Q: What surface does this nanobody cover on its target, the small ribosomal subunit protein uS17m from Schizosaccharomyces?

The target: MKLNYVGIVISRAMPKTAKVRVAKEKFHPVVKKYVTQYQNYMVQDDLNCNVGDAVTIQPCRPRSATKRFEIIKILSTANRMSPASEISKE

The starting binder: QVQLVESGGGLVQAGGSLRLSCVVSGSVSRILREGWYRQAPGKQRELVAAILLGGILSYVDSVKGRFTISKDNAKKTVYLQMNSLKPEDTADYFCNLNYLGYGFYEVWGQGTQVTVSS

Predicted structure:
């Protein structure tokens, strides 16, 4: 089972560490009601992301006692579009 | 298909106000970020304001206290209220949406010009 998540960086209080918020959504088709659950992950940030960046995170081998995920890709940067960035405008 | 249409730009004197609107057409699920960016001639596009997942608001320092981002989910519209406008706010303003469907999607509007005269 694939455990990669897409989320938004919501804080960077510590070096090389980001808090990423992920929306988990359950649709109940009979009553047509979405139930959204938010989950925050403390993640290893070797890409130096900014608050507001859309990122992909995956489980990682232990980096510290509390970090079990790492950022592997910046999908969209919040600060500005860089000509050399791997982030695409889609 | 998701499309964004901006409106509300124009010419305004310094100190004035404008309200930008961005109408979202199409079906979207799990919106991650709704944002306003701006681009002045010869400069890179920069974030102005964003609504992040869960309602967290983010602003560039130069507009804090003057600009307010908001949205109306019933109208599928994202707003940027711009007060105390300065000539340096002159730019094309673009609406941007990040969301999840079967994958990650990013959509940009075509832009609306804001010109602030001194």
């Amino acid at each position: 089972m694939k455990l990669n998540y897409v989320g938004i960086v919501i804080s960077r209080a510590m070096p090389k560490t980001a808090k990423v918020r992920v929306a988990k959504e359950k649709f109940h088709p009979v009553v047509k009601k979405y139930v959204t659950q938010y989950q925050n992950y403390m993640v290893q940030d070797d890409l130096n992301c900014n608050v507001g960046d859309a990122v992909t995170i995956q489980p990682c081998r232990p980096r510290s006692a509390t970090k079990r995920f790492e950022i592997i890709k910046i999908l969209s940067t919040a600060n500005r579009m860089s000509p050399a960035s791997e982030i695409s405008k889609e | 298909q998701v499309q964004l249409v901006e409106s509300g730009g124009g010419l305004v004197q310094a100190g004035g106000s404008l309200r930008l609107s961005c109408v979202v057409s199409g079906s979207v699920s799990r919106i991650l970020r709704e944002g306003w960016y701006r681009q002045a001639p010869g400069k890179q596009r920069e974030l102005v304001a964003a609504i992040l997942l869960g309602g967290i608001l983010s602003y560039v320092d130069s507009v804090k206290g003057r600009f307010t981002i908001s949205k109306d989910n019933a109208k599928k519209t994202v707003y940027l209220q711009m007060n105390s406008l300065k000539p340096e706010d002159t730019a094309d303003y673009f609406c941007n949406l990040n969301y999840l469907g079967y994958g990650f999607y990013e959509v940009w509007g075509q832009g609306t010009q804001v010109t602030v005269s001194s």

A: It covers a largely hydrophobic patch of strands, including target Val6, Ile8, Ile10 and Ala54, and the neighbouring stretch from Leu75 to Ala78. Every structure and outcome here comes from comparing computed models, not from measurement. Numbering is sequential along each chain rather than by an antibody scheme.

Q: The first trial puts leucine in place of Ile56, a binder CDR2 residue resting on target Ile10. Is that predicted to weaken or strengthen the grip?

A: To strengthen it. Leucine keeps target Ile10 and adds Arg21, while the binder shifts and its Tyr37 loses a hydrogen bond to the target's Ala78 backbone. Branching farther from the backbone may fit this strand surface better. This becomes the parent sequence, the best so far and the base for further swaps.

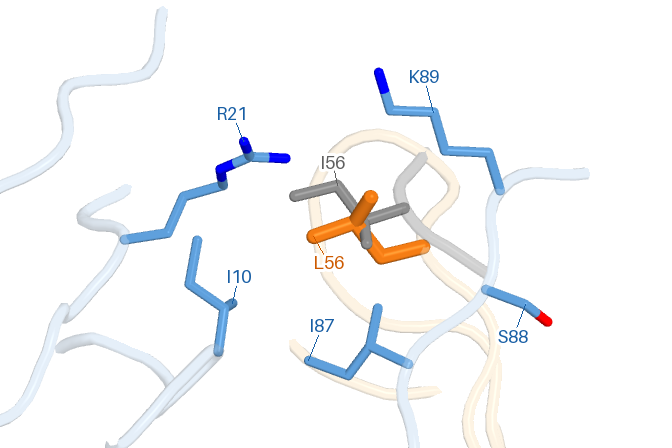
Leucine (orange) in place of Ile56 (gray), with target residues including Ile10 and Arg21 in blue. In every panel, a dashed line is a polar contact in that particular model; only those that persist from model to model count as bonds in the text.

Q: Binder Phe104, in CDR3, lies against target Ala54, Leu75 and Ser76. Does leucine in its place reduce predicted binding?

A: Yes, it reduces it. Of those three, leucine reaches only Leu75, although binder Leu53 gains contact with target Ile8. The broad ring probably covers this patch better, and it stays.

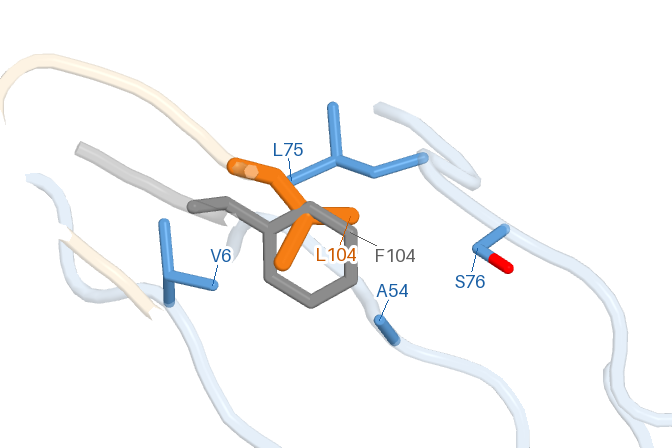
Leucine in place of Phe104, with target Val6, Ala54, Leu75 and Ser76.

Q: Binder Leu32, in CDR1, only grazes target Val6, Gly7, Ile8 and Ala23. With isoleucine in its place, is modelled binding up, down or flat?

A: Down. Isoleucine settles against target Ile8, as does binder Leu53, but the binder moves. The added contacts do not explain the loss.

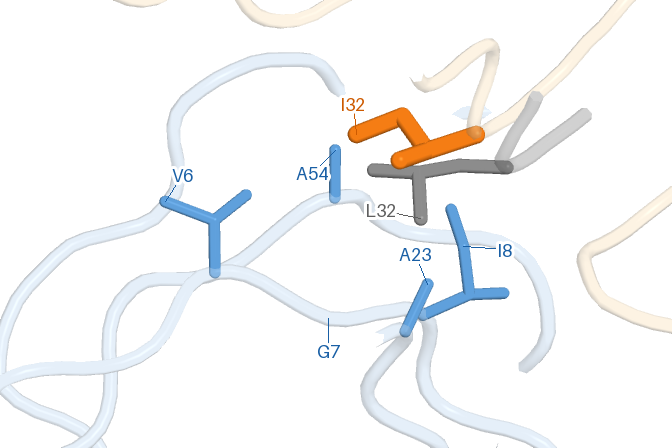
Isoleucine in place of Leu32, with target Val6, Gly7, Ile8 and Ala23.

Q: Binder Glu106, in CDR3, hydrogen-bonds to target Ser76. Is histidine in its place expected to hurt binding?

A: Yes, it hurts. Histidine finds no lasting contact, and the binder repositions. It may lack the reach and hydrogen-bonding geometry that glutamate offers this target loop.

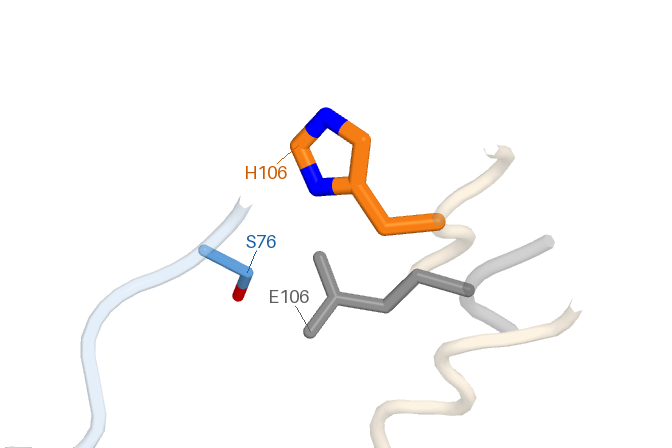
Histidine in place of Glu106, with target Ser76.

Q: Binder Ser58, in CDR2, has no consistent partner on the target. How do the predictions rate lysine in its place: helps, hurts or neutral?

A: Neutral. Lysine reaches target Val51, and in a shifted pose binder Arg33 and Tyr37 gain contacts with target Ala78. These bring no clear benefit, so serine stays.

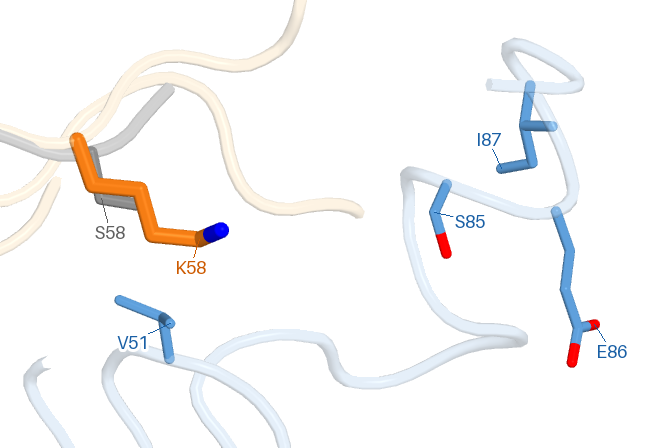
Lysine in place of Ser58, with target Val51, Ser85, Glu86 and Ile87.

Q: Binder Leu53, in CDR2, nestles among target Arg21, Val22, Ala23 and Tyr38, its backbone hydrogen-bonded to Arg21. How does arginine in its place alter the computed interaction?

A: It is greatly diminished, and the binder can no longer be placed reliably. A likely reason is that the swap brings positive charge into a greasy site beside the target's own Arg21.

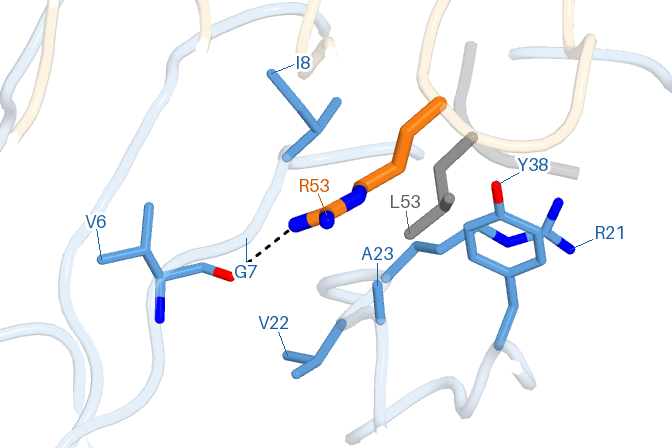
Arginine in place of Leu53, with target Arg21, Val22, Ala23 and Tyr38.

Q: Binder Arg30, in CDR1, leans on target Ala23 and Glu25. Does phenylalanine in its place weaken or strengthen the predicted grip?

A: It weakens it. The ring trades both partners for target Thr36. Losing a positive charge near the acidic Glu25 may be the cost.

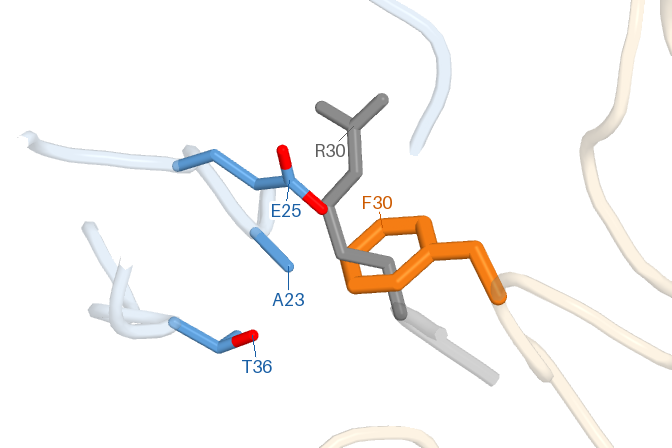
Phenylalanine in place of Arg30, with target Ala23, Glu25 and Thr36.

Q: Does phenylalanine in place of Leu53, the binder residue against target Arg21, Val22, Ala23 and Tyr38, reduce binding?

A: No, predicted binding holds. The variant keeps those contacts and the backbone hydrogen bond, and adds target Thr36. The site seems to accept a larger hydrophobic group without rewarding it, so the parent sequence keeps leucine.

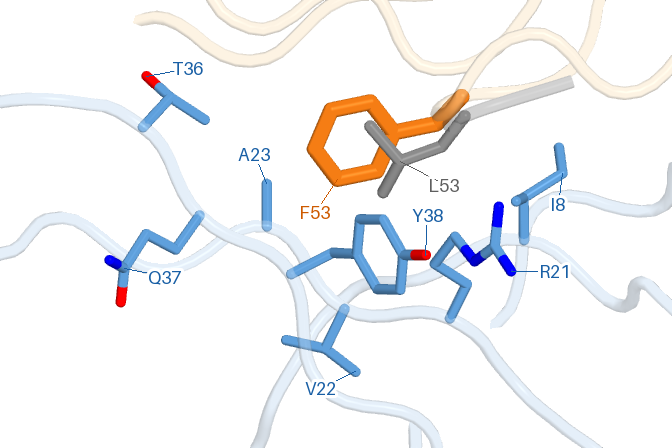
Phenylalanine in place of Leu53, with target Arg21, Val22, Ala23, Thr36 and Tyr38.

Q: Binder Arg33, in CDR1, touches target Ile8 and hydrogen-bonds to Ser76 and the Gly52 backbone. Does lysine in its place hurt modelled binding?

A: No, it helps. Lysine gives up target Ser76, keeps Ile8 and the backbone bond, and now also rests against Gly52. As the pose adjusts, binder Arg45 meets target Met81 and binder Leu52 moves from target Gly52 to Ile10. Binder Arg30 leaves target Glu25, and binder Glu106 touches target Ser76 without its former hydrogen bond. The shorter side chain may let the whole binder seat better. Lys33 joins Leu56 in the parent sequence.

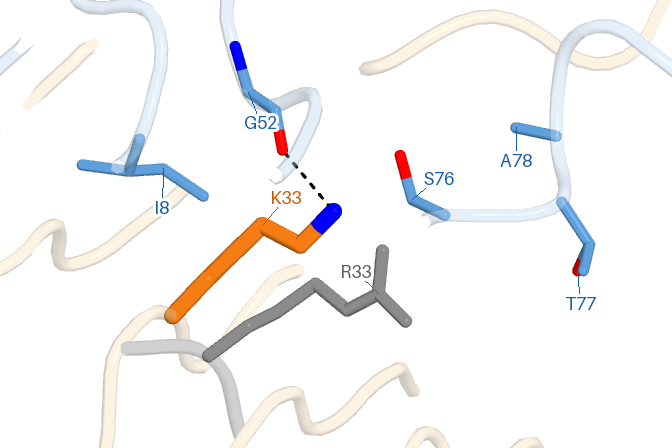
Lysine in place of Arg33, with target Ile8, Gly52 and Ser76.

Q: Binder Glu106 now lies against target Ser76 and Thr77, hydrogen-bonding to the latter's side chain and backbone. Is serine in its place predicted to help, hurt or be neutral?

A: To hurt. Serine bonds to target Ser76 instead, the binder shifts, and its framework residues Gln39 and Trp108 lose hydrogen bonds to target Ser82 and Thr77, respectively. Serine is probably too short to hold Thr77.

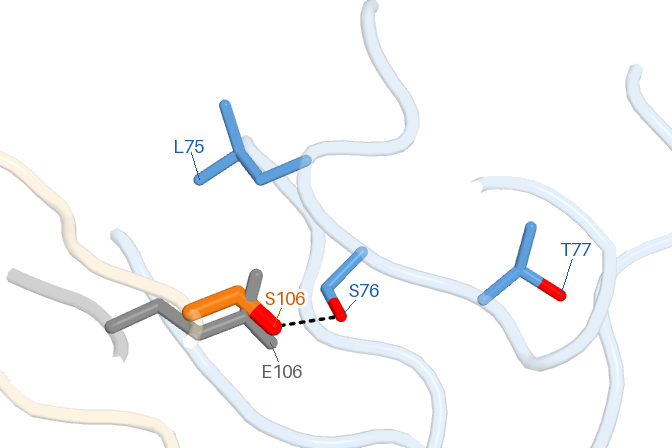
Serine in place of Glu106, with target Leu75, Ser76 and Thr77.

Q: Binder Lys33 contacts target Ile8 and bonds to the Gly52 backbone. How does tryptophan in its place alter the modelled interaction?

A: It is sharply diminished, and no dependable binding arrangement emerges. The bulky, rigid ring probably cannot fit where a slender chain reaches the target backbone.

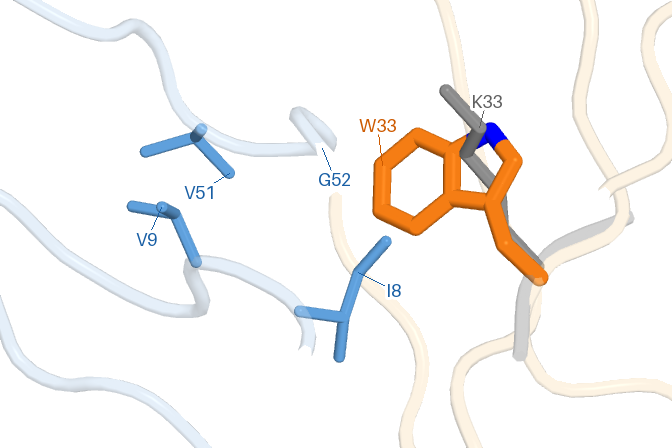
Tryptophan in place of Lys33, laid onto the parent sequence's pose, with target Ile8, Val9, Val51 and Gly52.

Q: Binder Phe104 still covers target Ala54, Leu75 and Ser76. Does tryptophan in its place weaken or strengthen the grip?

A: Neither, the predicted grip is essentially unchanged. Tryptophan keeps all three and extends to target Val6, suggesting that either aromatic ring covers enough of the patch. Phenylalanine stays.

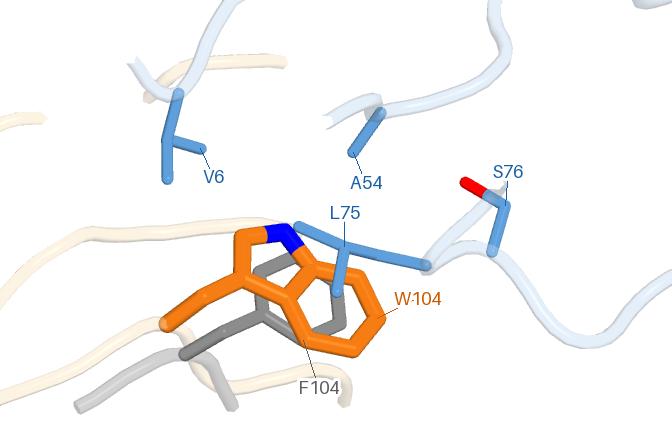
Tryptophan in place of Phe104, with target Val6, Ala54, Leu75 and Ser76.

Q: With Lys33 in the binder, its Leu53 still sits among target Arg21, Val22, Ala23 and Tyr38. Does arginine in place of Leu53 reduce computed binding in this setting?

A: Yes, by a lot. Arginine merely brushes target Arg21, and the displaced binder loses other contacts, including its Lys33 bond to target Gly52. Again, positive charge appears to suit this site poorly.

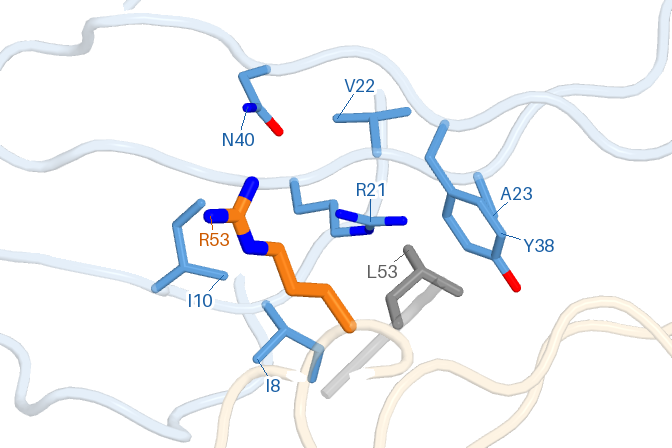
Arginine in place of Leu53, with target Ile8, Ile10, Arg21, Val22, Ala23 and Tyr38.

Q: Binder Leu52, in CDR2, rests on target Ile8 and Ile10. Up, down or flat: where does predicted binding go with glycine in its place?

A: Flat. Glycine makes no stable contact, but binder Leu32 picks up target Ile8 and binder Leu56 picks up target Arg21, which may compensate. The swap is not carried forward.

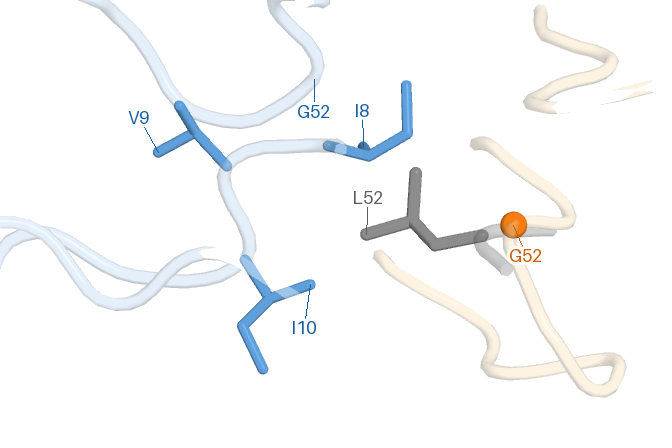
Glycine in place of Leu52, with target Ile8, Val9, Ile10 and Gly52.

Q: In the current parent sequence, does leucine in place of Phe104, the ring over target Ala54, Leu75 and Ser76, hurt expected binding?

A: Yes, it hurts. Leucine holds target Ala54 and Leu75 this time but misses Ser76. Hydrophobicity alone seems not to replace a broad aromatic face.

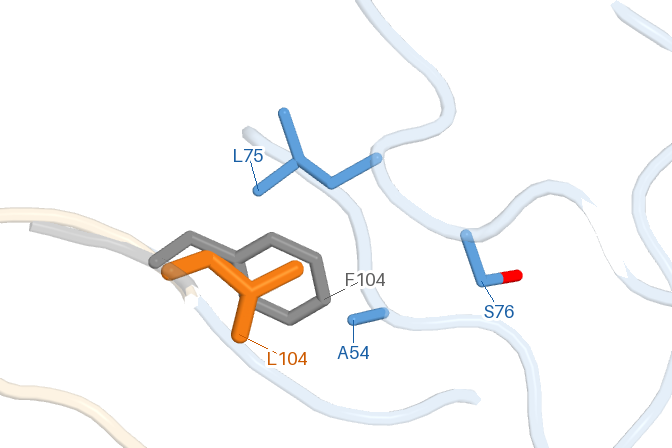
Leucine in place of Phe104, with target Ala54, Leu75 and Ser76.

Q: How do the predictions rate alanine in place of Glu106, the binder residue touching target Ser76 and bonded to Thr77: helps, hurts or neutral?

A: Hurts. Alanine only skims target Ser76, and binder Gln39 and Trp108 again lose their hydrogen bonds. A methyl group cannot make glutamate's polar contacts, which may also steady those of the framework.

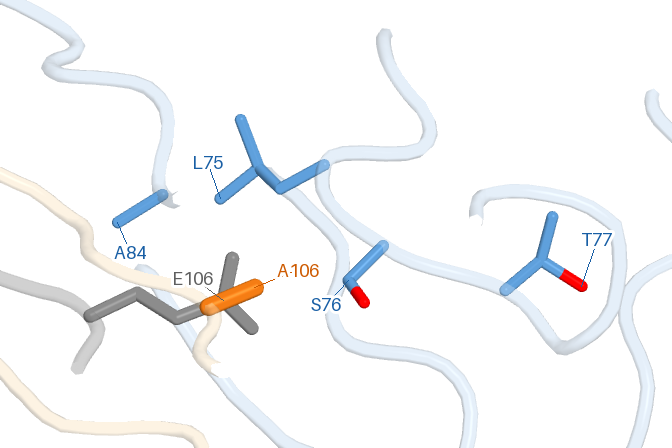
Alanine in place of Glu106, with target Leu75, Ser76, Thr77 and Ala84.

Q: How does threonine in place of Glu106, at that same contact with target Ser76 and Thr77, alter the computed interaction?

A: It is greatly diminished. Threonine keeps no regular contact, the binder moves, and its Tyr37, Gln39 and Arg45 lose their contacts with target Ala78, Ser82 and Met81, respectively. Short reach is again a plausible cause, though it does not explain why threonine fares worse than serine or alanine.

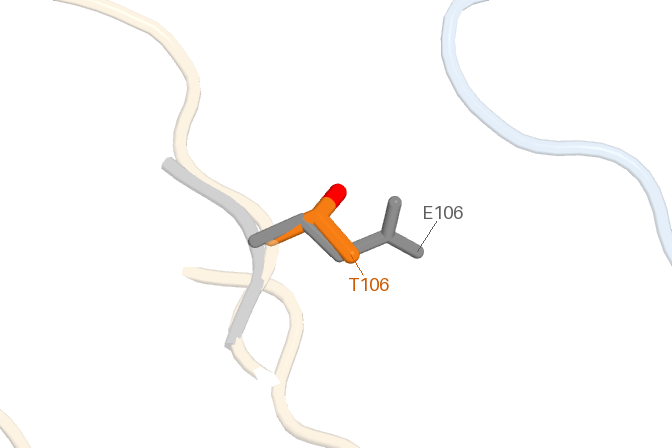
Threonine in place of Glu106, with the old binder laid onto the new pose and no target residue near enough to draw.

Q: Does valine in place of Lys33, the binder's link to target Ile8 and Gly52, weaken or strengthen the modelled grip?

A: It weakens it severely, leaving no trustworthy placement for the binder. Valine's short side chain cannot donate the hydrogen bond that lysine and arginine both give target Gly52, which probably matters.

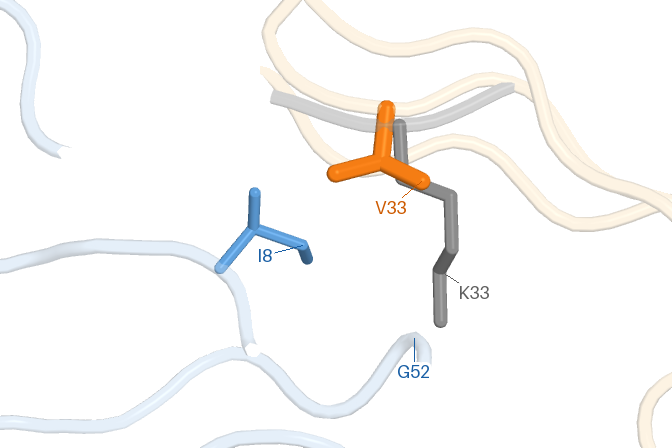
Valine in place of Lys33, laid onto the parent sequence's pose, with target Ile8 and Gly52.

Q: Which design comes out best overall?

A: The one with leucine in place of Ile56 and lysine in place of Arg33. Its predicted binding is far better than the starting binder's, with moderate confidence in the modelled interface.

Its sequence: QVQLVESGGGLVQAGGSLRLSCVVSGSVSRILKEGWYRQAPGKQRELVAAILLGGLLSYVDSVKGRFTISKDNAKKTVYLQMNSLKPEDTADYFCNLNYLGYGFYEVWGQGTQVTVSS

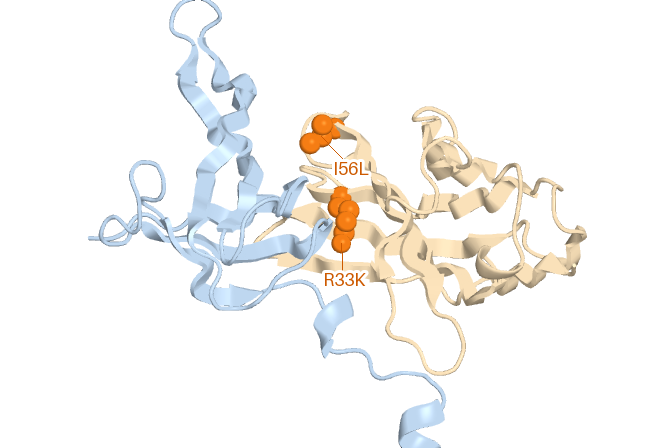
The whole final complex, with the target pale blue, the binder pale orange, and binder Lys33 and Leu56 as orange spheres.

Q: What does this target want from a binder?

A: The predictions favor a slender hydrogen-bond donor at binder position 33, lysine over arginine, to reach the target's Gly52 backbone. They favor leucine or phenylalanine at binder position 53, against target Arg21 to Ala23 and Tyr38, and leucine over isoleucine at binder position 56, beside target Ile10. In CDR3 they favor an aromatic ring at 104, over target Ala54, Leu75 and Ser76, and glutamate at 106 for the target's Ser76 and Thr77.

Binder positions 52 and 58 each tolerate the one swap tried, while Arg30 and Leu32 do better than their replacements. The choices to avoid are tryptophan or valine at 33, arginine at 53, leucine at 104, and histidine or a short side chain at 106, especially threonine.